# Side-chain swaps in a minibinder for a resorcinol hydroxylase reductase

The target is the reductase component of FADH(2)-dependent resorcinol hydroxylase from Rhizobium sp. The binding site spans parts of its helices, strands and loops, and the binder is a 63-residue miniprotein. All structures and outcomes here are computed, and none comes from an assay.

Target sequence: MTSALFGLNNLAPEGVGQNFRTTMRRFPATVTVITACATGDQRDHGMTVTAVTSVSMEPPSLLVCLNNRTFLHELLLCRPDFIVNVLTQDQIALSDAFSGKVSPEERFRNGEWQRHDNGVLYLPTAHAAIACRRVAAMPYGTHTVFIGQVVSADVSETTRPLLYENAQYCAASPAGLSA

Starting binder: MYLVMGYADTDDPDFDDNGPGDDYALIDEKIVKTKKEAKEYAEYLKEKYKDDKAGETLIIYLL

Structure prediction before any mutation:
Amino acid sequence: MTSALFGLNNLAPEGVGQNFRTTMRRFPATVTVITACATGDQRDHGMTVTAVTSVSMEPPSLLVCLNNRTFLHELLLCRPDFIVNVLTQDQIALSDAFSGKVSPEERFRNGEWQRHDNGVLYLPTAHAAIACRRVAAMPYGTHTVFIGQVVSADVSETTRPLLYENAQYCAASPAGLSA
Amino acid sequence: MYLVMGYADTDDPDFDDNGPGDDYALIDEKIVKTKKEAKEYAEYLKEKYKDDKAGETLIIYLL
């Protein structure tokens, strides 16, 4: 099962897909909840997302990479406003709720959500809240890369971000810690 | 025009994004012309999955 087409006919040997999943599970990632609001029924939605990274500083922008089968993907296609809520180490329960342990309609009962000026709920107790406007979307394979231009960003000086690596929540430590 | 979408908690390994847990995934959708047709399709989805594991978590969105 080798070879495919041009440029992309560098299909990896059998098993590369699984190796790639294993490799990416070892990439520590900041845990976020991305929130948005559907127009038609004013329904709030949020989903735990780790595929977030900065893009440009002029203008300030980030990307989020969403599986095409998520409802958040559909919301970001038809609504430009969303908020990246970077969770603190004390917010594991919120991460779990927004990643499938609580139904989408019940998720916002936990946490002290507030309405941002753009109409989207955000979490003032988060490590950071980054309000964005989607300016581009690039479908690729099973996912879509959304570029969000940052319209506001706030970060707490007294909290630490929640991380996820190798199927475990974790926290960063400074490099070179003594045993 | 109305887009009727069914989402459920799924065991599909291709949905796994290597993050915490797996969220609900799209399992069925249809574009219809009227709100009546949208309600009818929503009822169809509930019946289609009533004896399926996916039906235990089925959520239907209308856009």

The binder's strands lie against target Arg69, Thr70, Phe71, Glu74 and Pro104, while a long binder loop reaches toward target Arg25, Thr48, Tyr164 and Tyr169. Each step makes one or more swaps in the baseline, the best design so far.

Step 1. L3K/Y7F/L26M is predicted to bind better and becomes the baseline. On the first strand, Lys3 forms a salt bridge with target Glu74, which leucine only grazed, and Phe7 keeps tyrosine's packing against target Thr70 and Phe71. On the second, Met26 retains the backbone hydrogen bonds to target Arg69 and also reaches Glu74. The charge pairing plausibly helps, though no swap is tested alone.

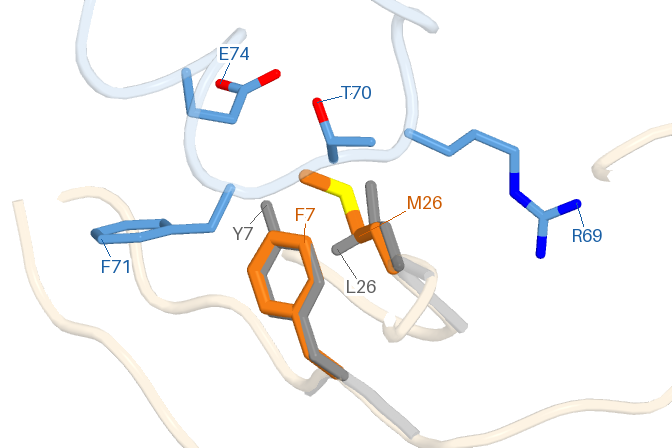
Y7F and L26M beside target Arg69, Thr70, Phe71 and Glu74, with old side chains gray, new ones orange and target residues blue. Only one of the repeated predictions is pictured each time, with dashes for its possible hydrogen bonds; the text follows the consensus of the predictions, so the two can differ.

Step 2. D12W/P20S is predicted to bind worse. In the loop, Trp12 replaces a salt bridge to target Arg69 with packing. Ser20 leaves proline's place against target Thr48, Tyr164 and Tyr169 to bond with the backbone of target Cys65 and Asn67. The pose shifts, and binder Phe15 yields its patch to the tryptophan.

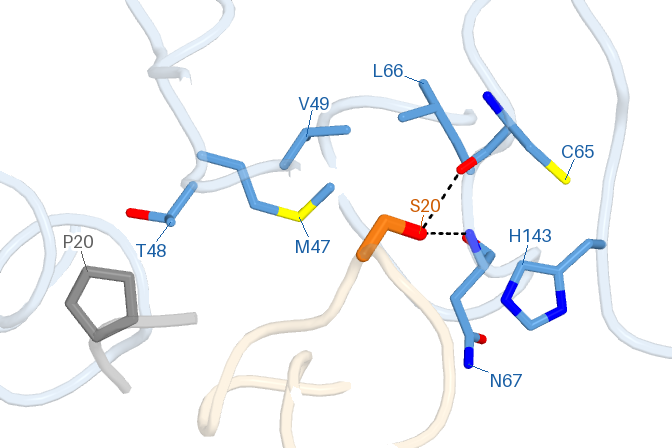
P20S near target Thr48, Val49, Cys65 and Asn67, with the old binder laid onto the new pose.

Step 3. With M5R/F7N/P13Q, predicted binding worsens. Arg5 gains a salt bridge to target Glu74 and Asn7 bonds to the backbone of target Arg69, but both positions lose their packing on target Phe71. Loop residue 13 stays peripheral. The new polar links seem a poor exchange for covering an aromatic ring.

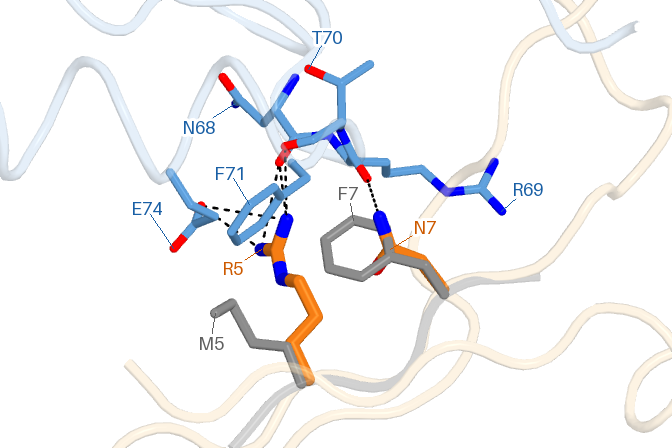
M5R and F7N beside target Arg69, Phe71 and Glu74.

Step 4. K3H/P20W/Y61F is predicted to bind far worse. His3 loses the salt bridge to target Glu74, while Phe61, on the third strand, still meets target Phe71. Trp20 keeps proline's partners and adds target Val31, Thr50 and Ser99. The lost charge or the bulky ring could outweigh that wider contact.

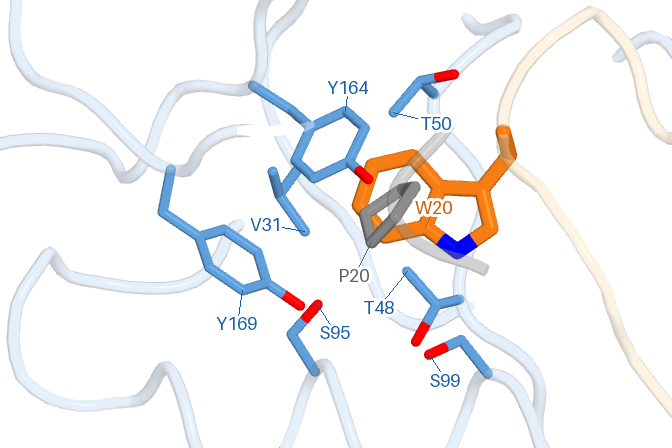
P20W among target Val31, Thr48, Tyr164 and Tyr169, with the old binder laid onto the new pose.

Step 5. For K3H/P20N, the prediction is slightly worse binding. His3 again gives up the salt bridge, and Asn20 trades the target's tyrosines for hydrogen bonds to its Thr50 and Ala51. Since K3H is shared with step 4, the larger loss there probably involves P20W or Y61F.

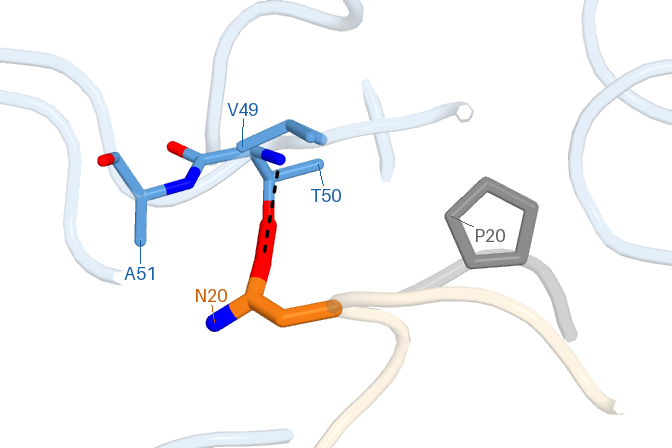
P20N beside target Val49, Thr50 and Ala51, with the old binder laid onto the new pose.

Step 6. P20V/L63F is expected to bind worse. Val20 keeps proline's contacts and adds target Val31 and Ser99. At the end of the third strand, Phe63 meets target Phe71, Glu74, Leu75 and Cys78, just as leucine did. The contacts do not explain the decline.

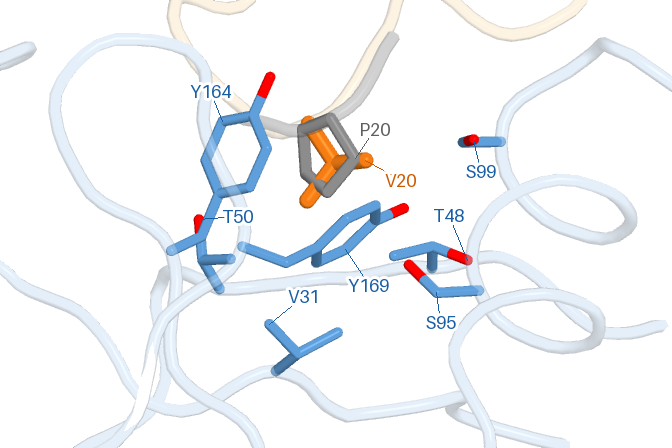
P20V among target Val31, Thr48, Ser99, Tyr164 and Tyr169.

Step 7. L62T is predicted to bind slightly better and is carried forward. This third-strand leucine only brushed target Gln42, and threonine has no lasting target contact. Threonine generally suits strands, so the small gain may arise within the binder.

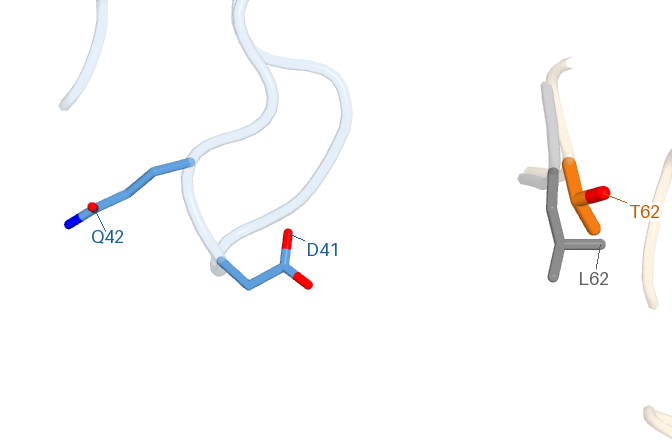
L62T near target Asp41 and Gln42.

Step 8. Predicted binding is far worse with D16Q/G21T/M26F. In the loop, Gln16 loses a salt bridge to target Arg21, and Thr21 adds a hydrogen bond to the backbone of target Thr48. Phe26 holds target Arg69 but no longer reaches Glu74. Binder Asp23 also loses its salt bridge to target Arg107, suggesting a disturbed loop.

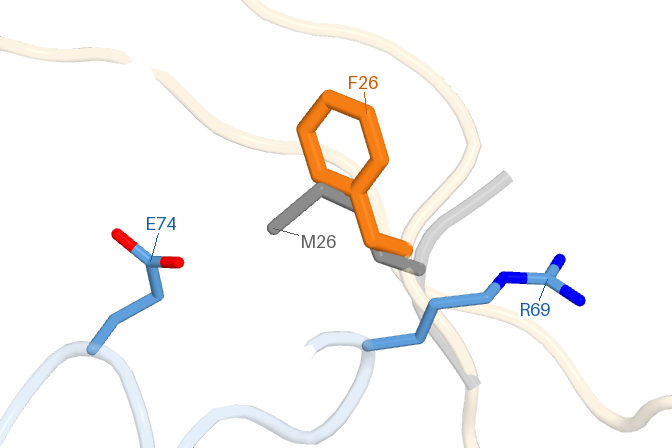
M26F beside target Arg69 and Glu74.

Step 9. F15Q/D16W is predicted to bind far worse. Gln15 gives up the ring's packing against target Asn67, Arg69 and Thr70. Trp16 exchanges its salt bridge for contact with target Phe20, Arg21, Met24 and His143, which apparently cannot make up for the losses.

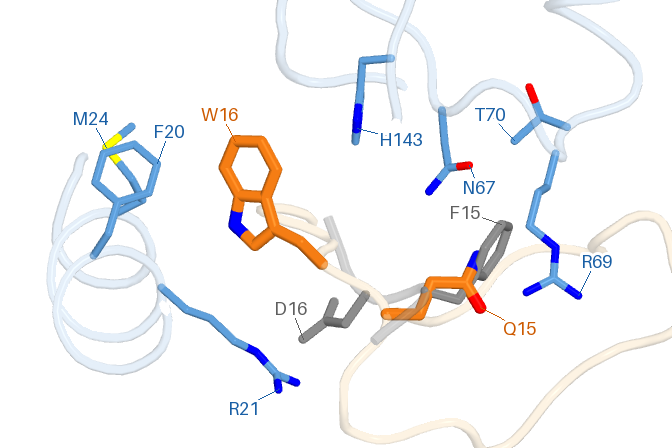
F15Q and D16W near target Arg21, Met24, Asn67, Arg69 and Thr70.

Step 10. D9K/P20L is predicted to bind better, and both swaps join the baseline. On the first strand, Lys9 bonds to the backbone of target Gly100, where aspartate had no steady partner. Leu20 keeps target Thr48, Tyr164 and Tyr169 and adds Val31, plausibly a good fit for this largely nonpolar pocket. Either swap may supply the gain, which comes despite lost salt bridges at binder Asp12 and Asp23.

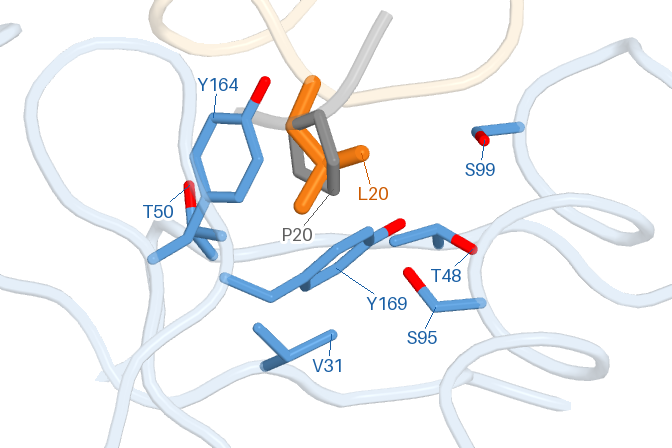
P20L among target Val31, Thr48, Tyr164 and Tyr169.

Step 11. Y24Q makes predicted binding worse. The second-strand tyrosine rested on target Pro104, which glutamine only skims. Aromatic rings stack well on proline, and this lone swap suggests that the pairing matters here.

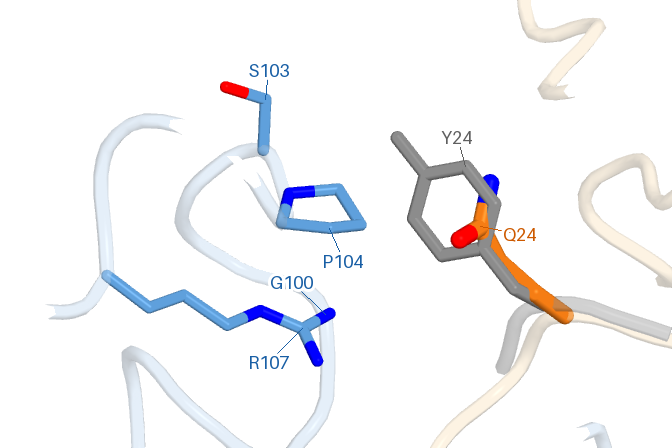
Y24Q near target Gly100, Ser103, Pro104 and Arg107.

Step 12. F7I/D14K/Y24Q is predicted to bind far worse. Ile7 keeps target Phe71 but loses Thr70, and the charge reversal at loop residue 14 breaks a salt bridge to target Arg21. Gln24 does reach target Pro104 this time. The drop exceeds that of Y24Q alone, implicating one or both of its companions.

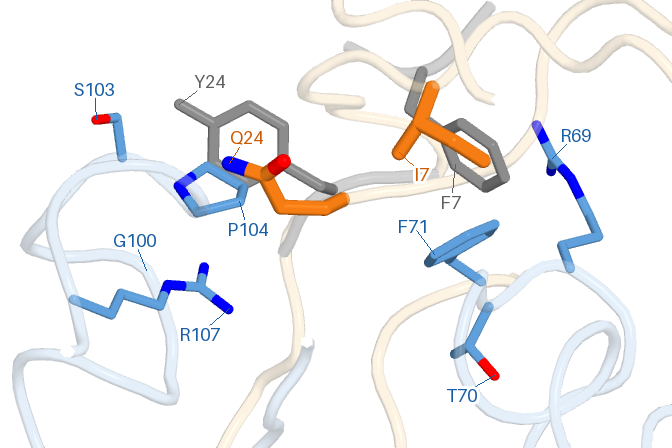
F7I and Y24Q beside target Thr70, Phe71 and Pro104.

Step 13. D23G leaves predicted binding about the same, and the baseline keeps Asp23. Aspartate and glycine both make only glancing contact with target Ser99 and Gly100, so this loop side chain now appears to contribute little directly.

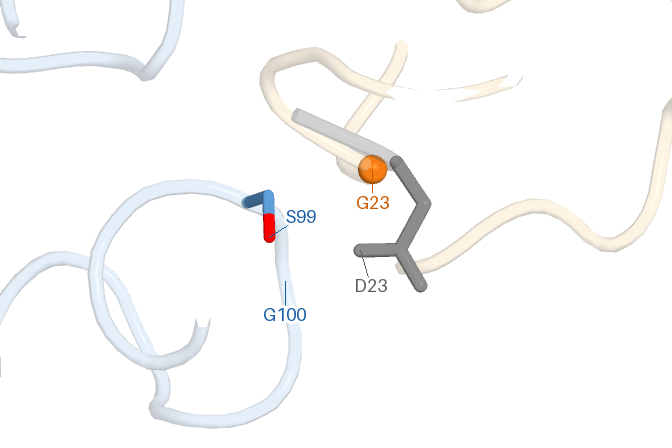
D23G near target Ser99 and Gly100.

Step 14. G21D is predicted to bind far worse. Neither residue makes firm contact near target Thr48 and Ser99, but binder Met5 slips off target Phe71 and the loop's hydrogen bonds rearrange. Glycine may allow a backbone shape or close approach that a side chain hinders.

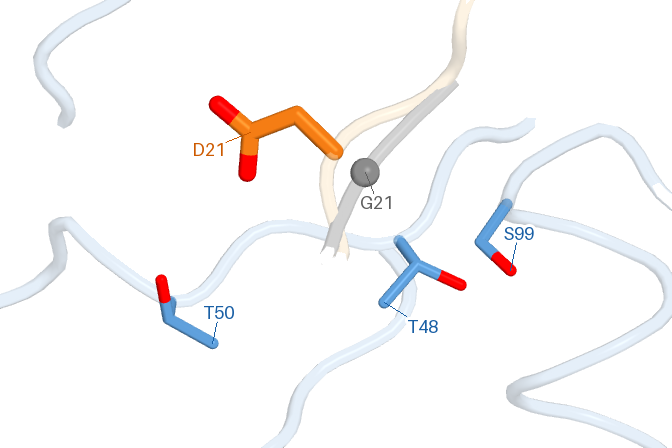
G21D near target Thr48, Thr50 and Ser99.

Step 15. With G21Y/M26E, the design is expected to bind worse. Tyr21 gains packing against target Met47 and Ser99. Glu26 keeps the backbone bonds to target Arg69 but sets a negative charge beside target Glu74. Repulsion, loss of the glycine or both may be responsible.

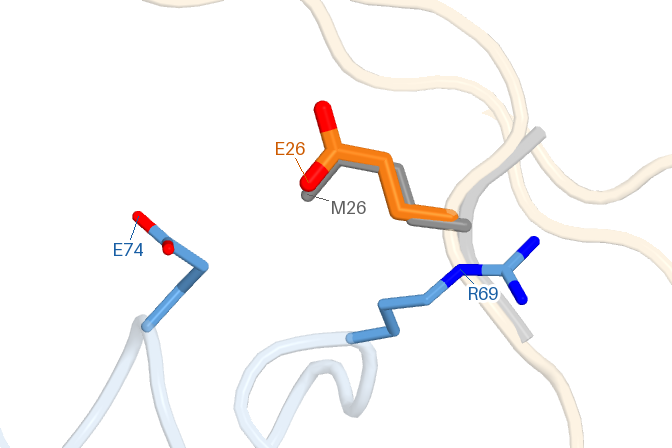
M26E beside target Arg69 and Glu74.

Step 16. M5V/L20F/Y24H is predicted to bind far worse. The shorter Val5 reaches neither Phe71 nor Glu74 on the target, and His24 moves from target Pro104 to Gly100. Phe20 keeps leucine's partners and adds target Thr50. The lost strand packing is a likely cause, though the larger ring may also fit poorly.

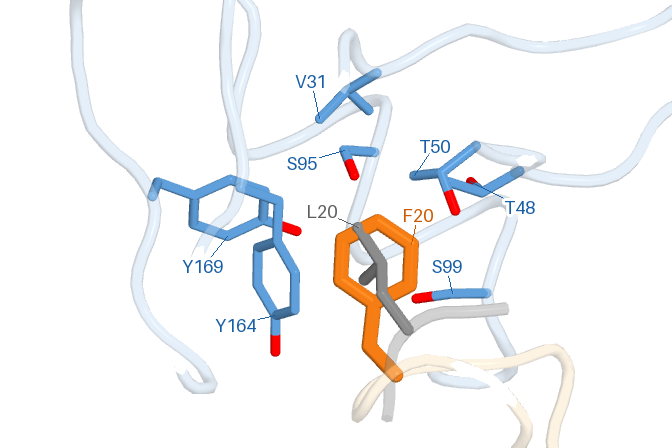
L20F among target Val31, Thr48, Thr50, Tyr164 and Tyr169.

Step 17. For D14W/L20N, modelled binding is worse. Trp14 abandons the salt bridge to target Arg21 and takes over binder Phe15's patch, while Asn20 leaves the pocket for the backbone of target Cys65 and Asn67. As in step 2, a loop tryptophan paired with a polar residue 20 shifts the pose.

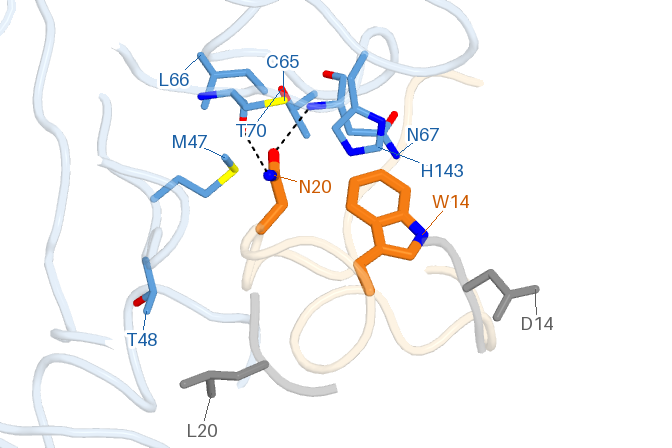
D14W and L20N near target Met47, Cys65, Asn67 and Thr70, with the old binder laid onto the new pose.

Step 18. D23Q is predicted to bind worse. Glutamine, like aspartate, hardly meets target Ser99, so its own contacts offer no explanation. The effect may be indirect, as the loop backbone gains bonds to target Arg25 and binder Asp17 loses its bond to target Thr50.

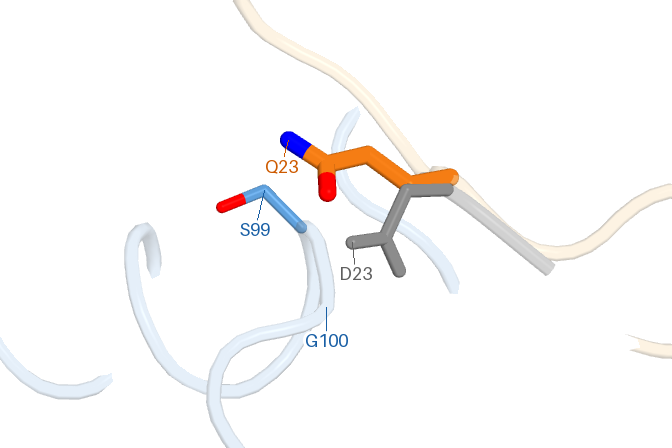
D23Q near target Ser99 and Gly100.

Step 19. F15D/G19F gives far worse predicted binding. Asp15 loses the packing against target Asn67, Arg69 and Thr70, while Phe19 settles on target Arg21, Met24 and Arg25, where glycine made little contact. As in step 9, a ring elsewhere in the loop does not seem to replace Phe15.

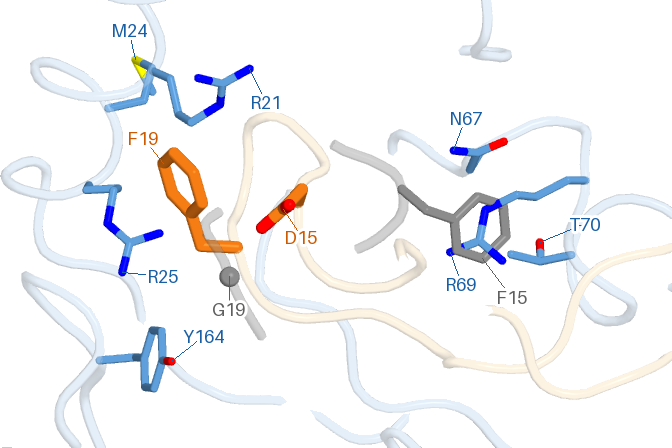
F15D and G19F near target Arg21, Met24, Arg25, Asn67 and Arg69.

The best design carries L3K/Y7F/D9K/P20L/L26M/L62T, from steps 1, 7 and 10. It is predicted to bind far better than the start, with a confidently modelled interface.

Final binder: MYKVMGFAKTDDPDFDDNGLGDDYAMIDEKIVKTKKEAKEYAEYLKEKYKDDKAGETLIIYTL

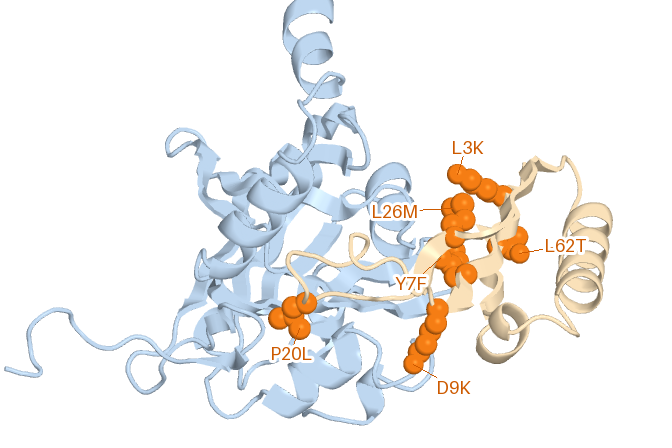
The final complex, with the target pale blue, the binder pale orange and side chains that differ from the start as orange spheres.

The predictions favor a binder whose strands cover target Phe71 with long or aromatic side chains, here Met5, Phe7, Tyr61 and Leu63. Beside target Glu74 they favor a positive residue 3 and an uncharged Met26, whose backbone pairs with target Arg69. Binder Tyr24 should stay on target Pro104, with Lys9 in reach of target Gly100.

In the binder's loop, they favor Phe15 against target Asn67, Arg69 and Thr70, an acid facing target Arg21, leucine at position 20 by target Tyr164 and Tyr169, and glycine at 21. Tyr24 and Gly21 have the support of single swaps, while the other preferences are inferred from contacts and combined changes. The predictions argue against an acid beside target Glu74, glutamine at binder position 23, extra bulky rings in the loop, and trading established nonpolar packing for hydrogen bonds.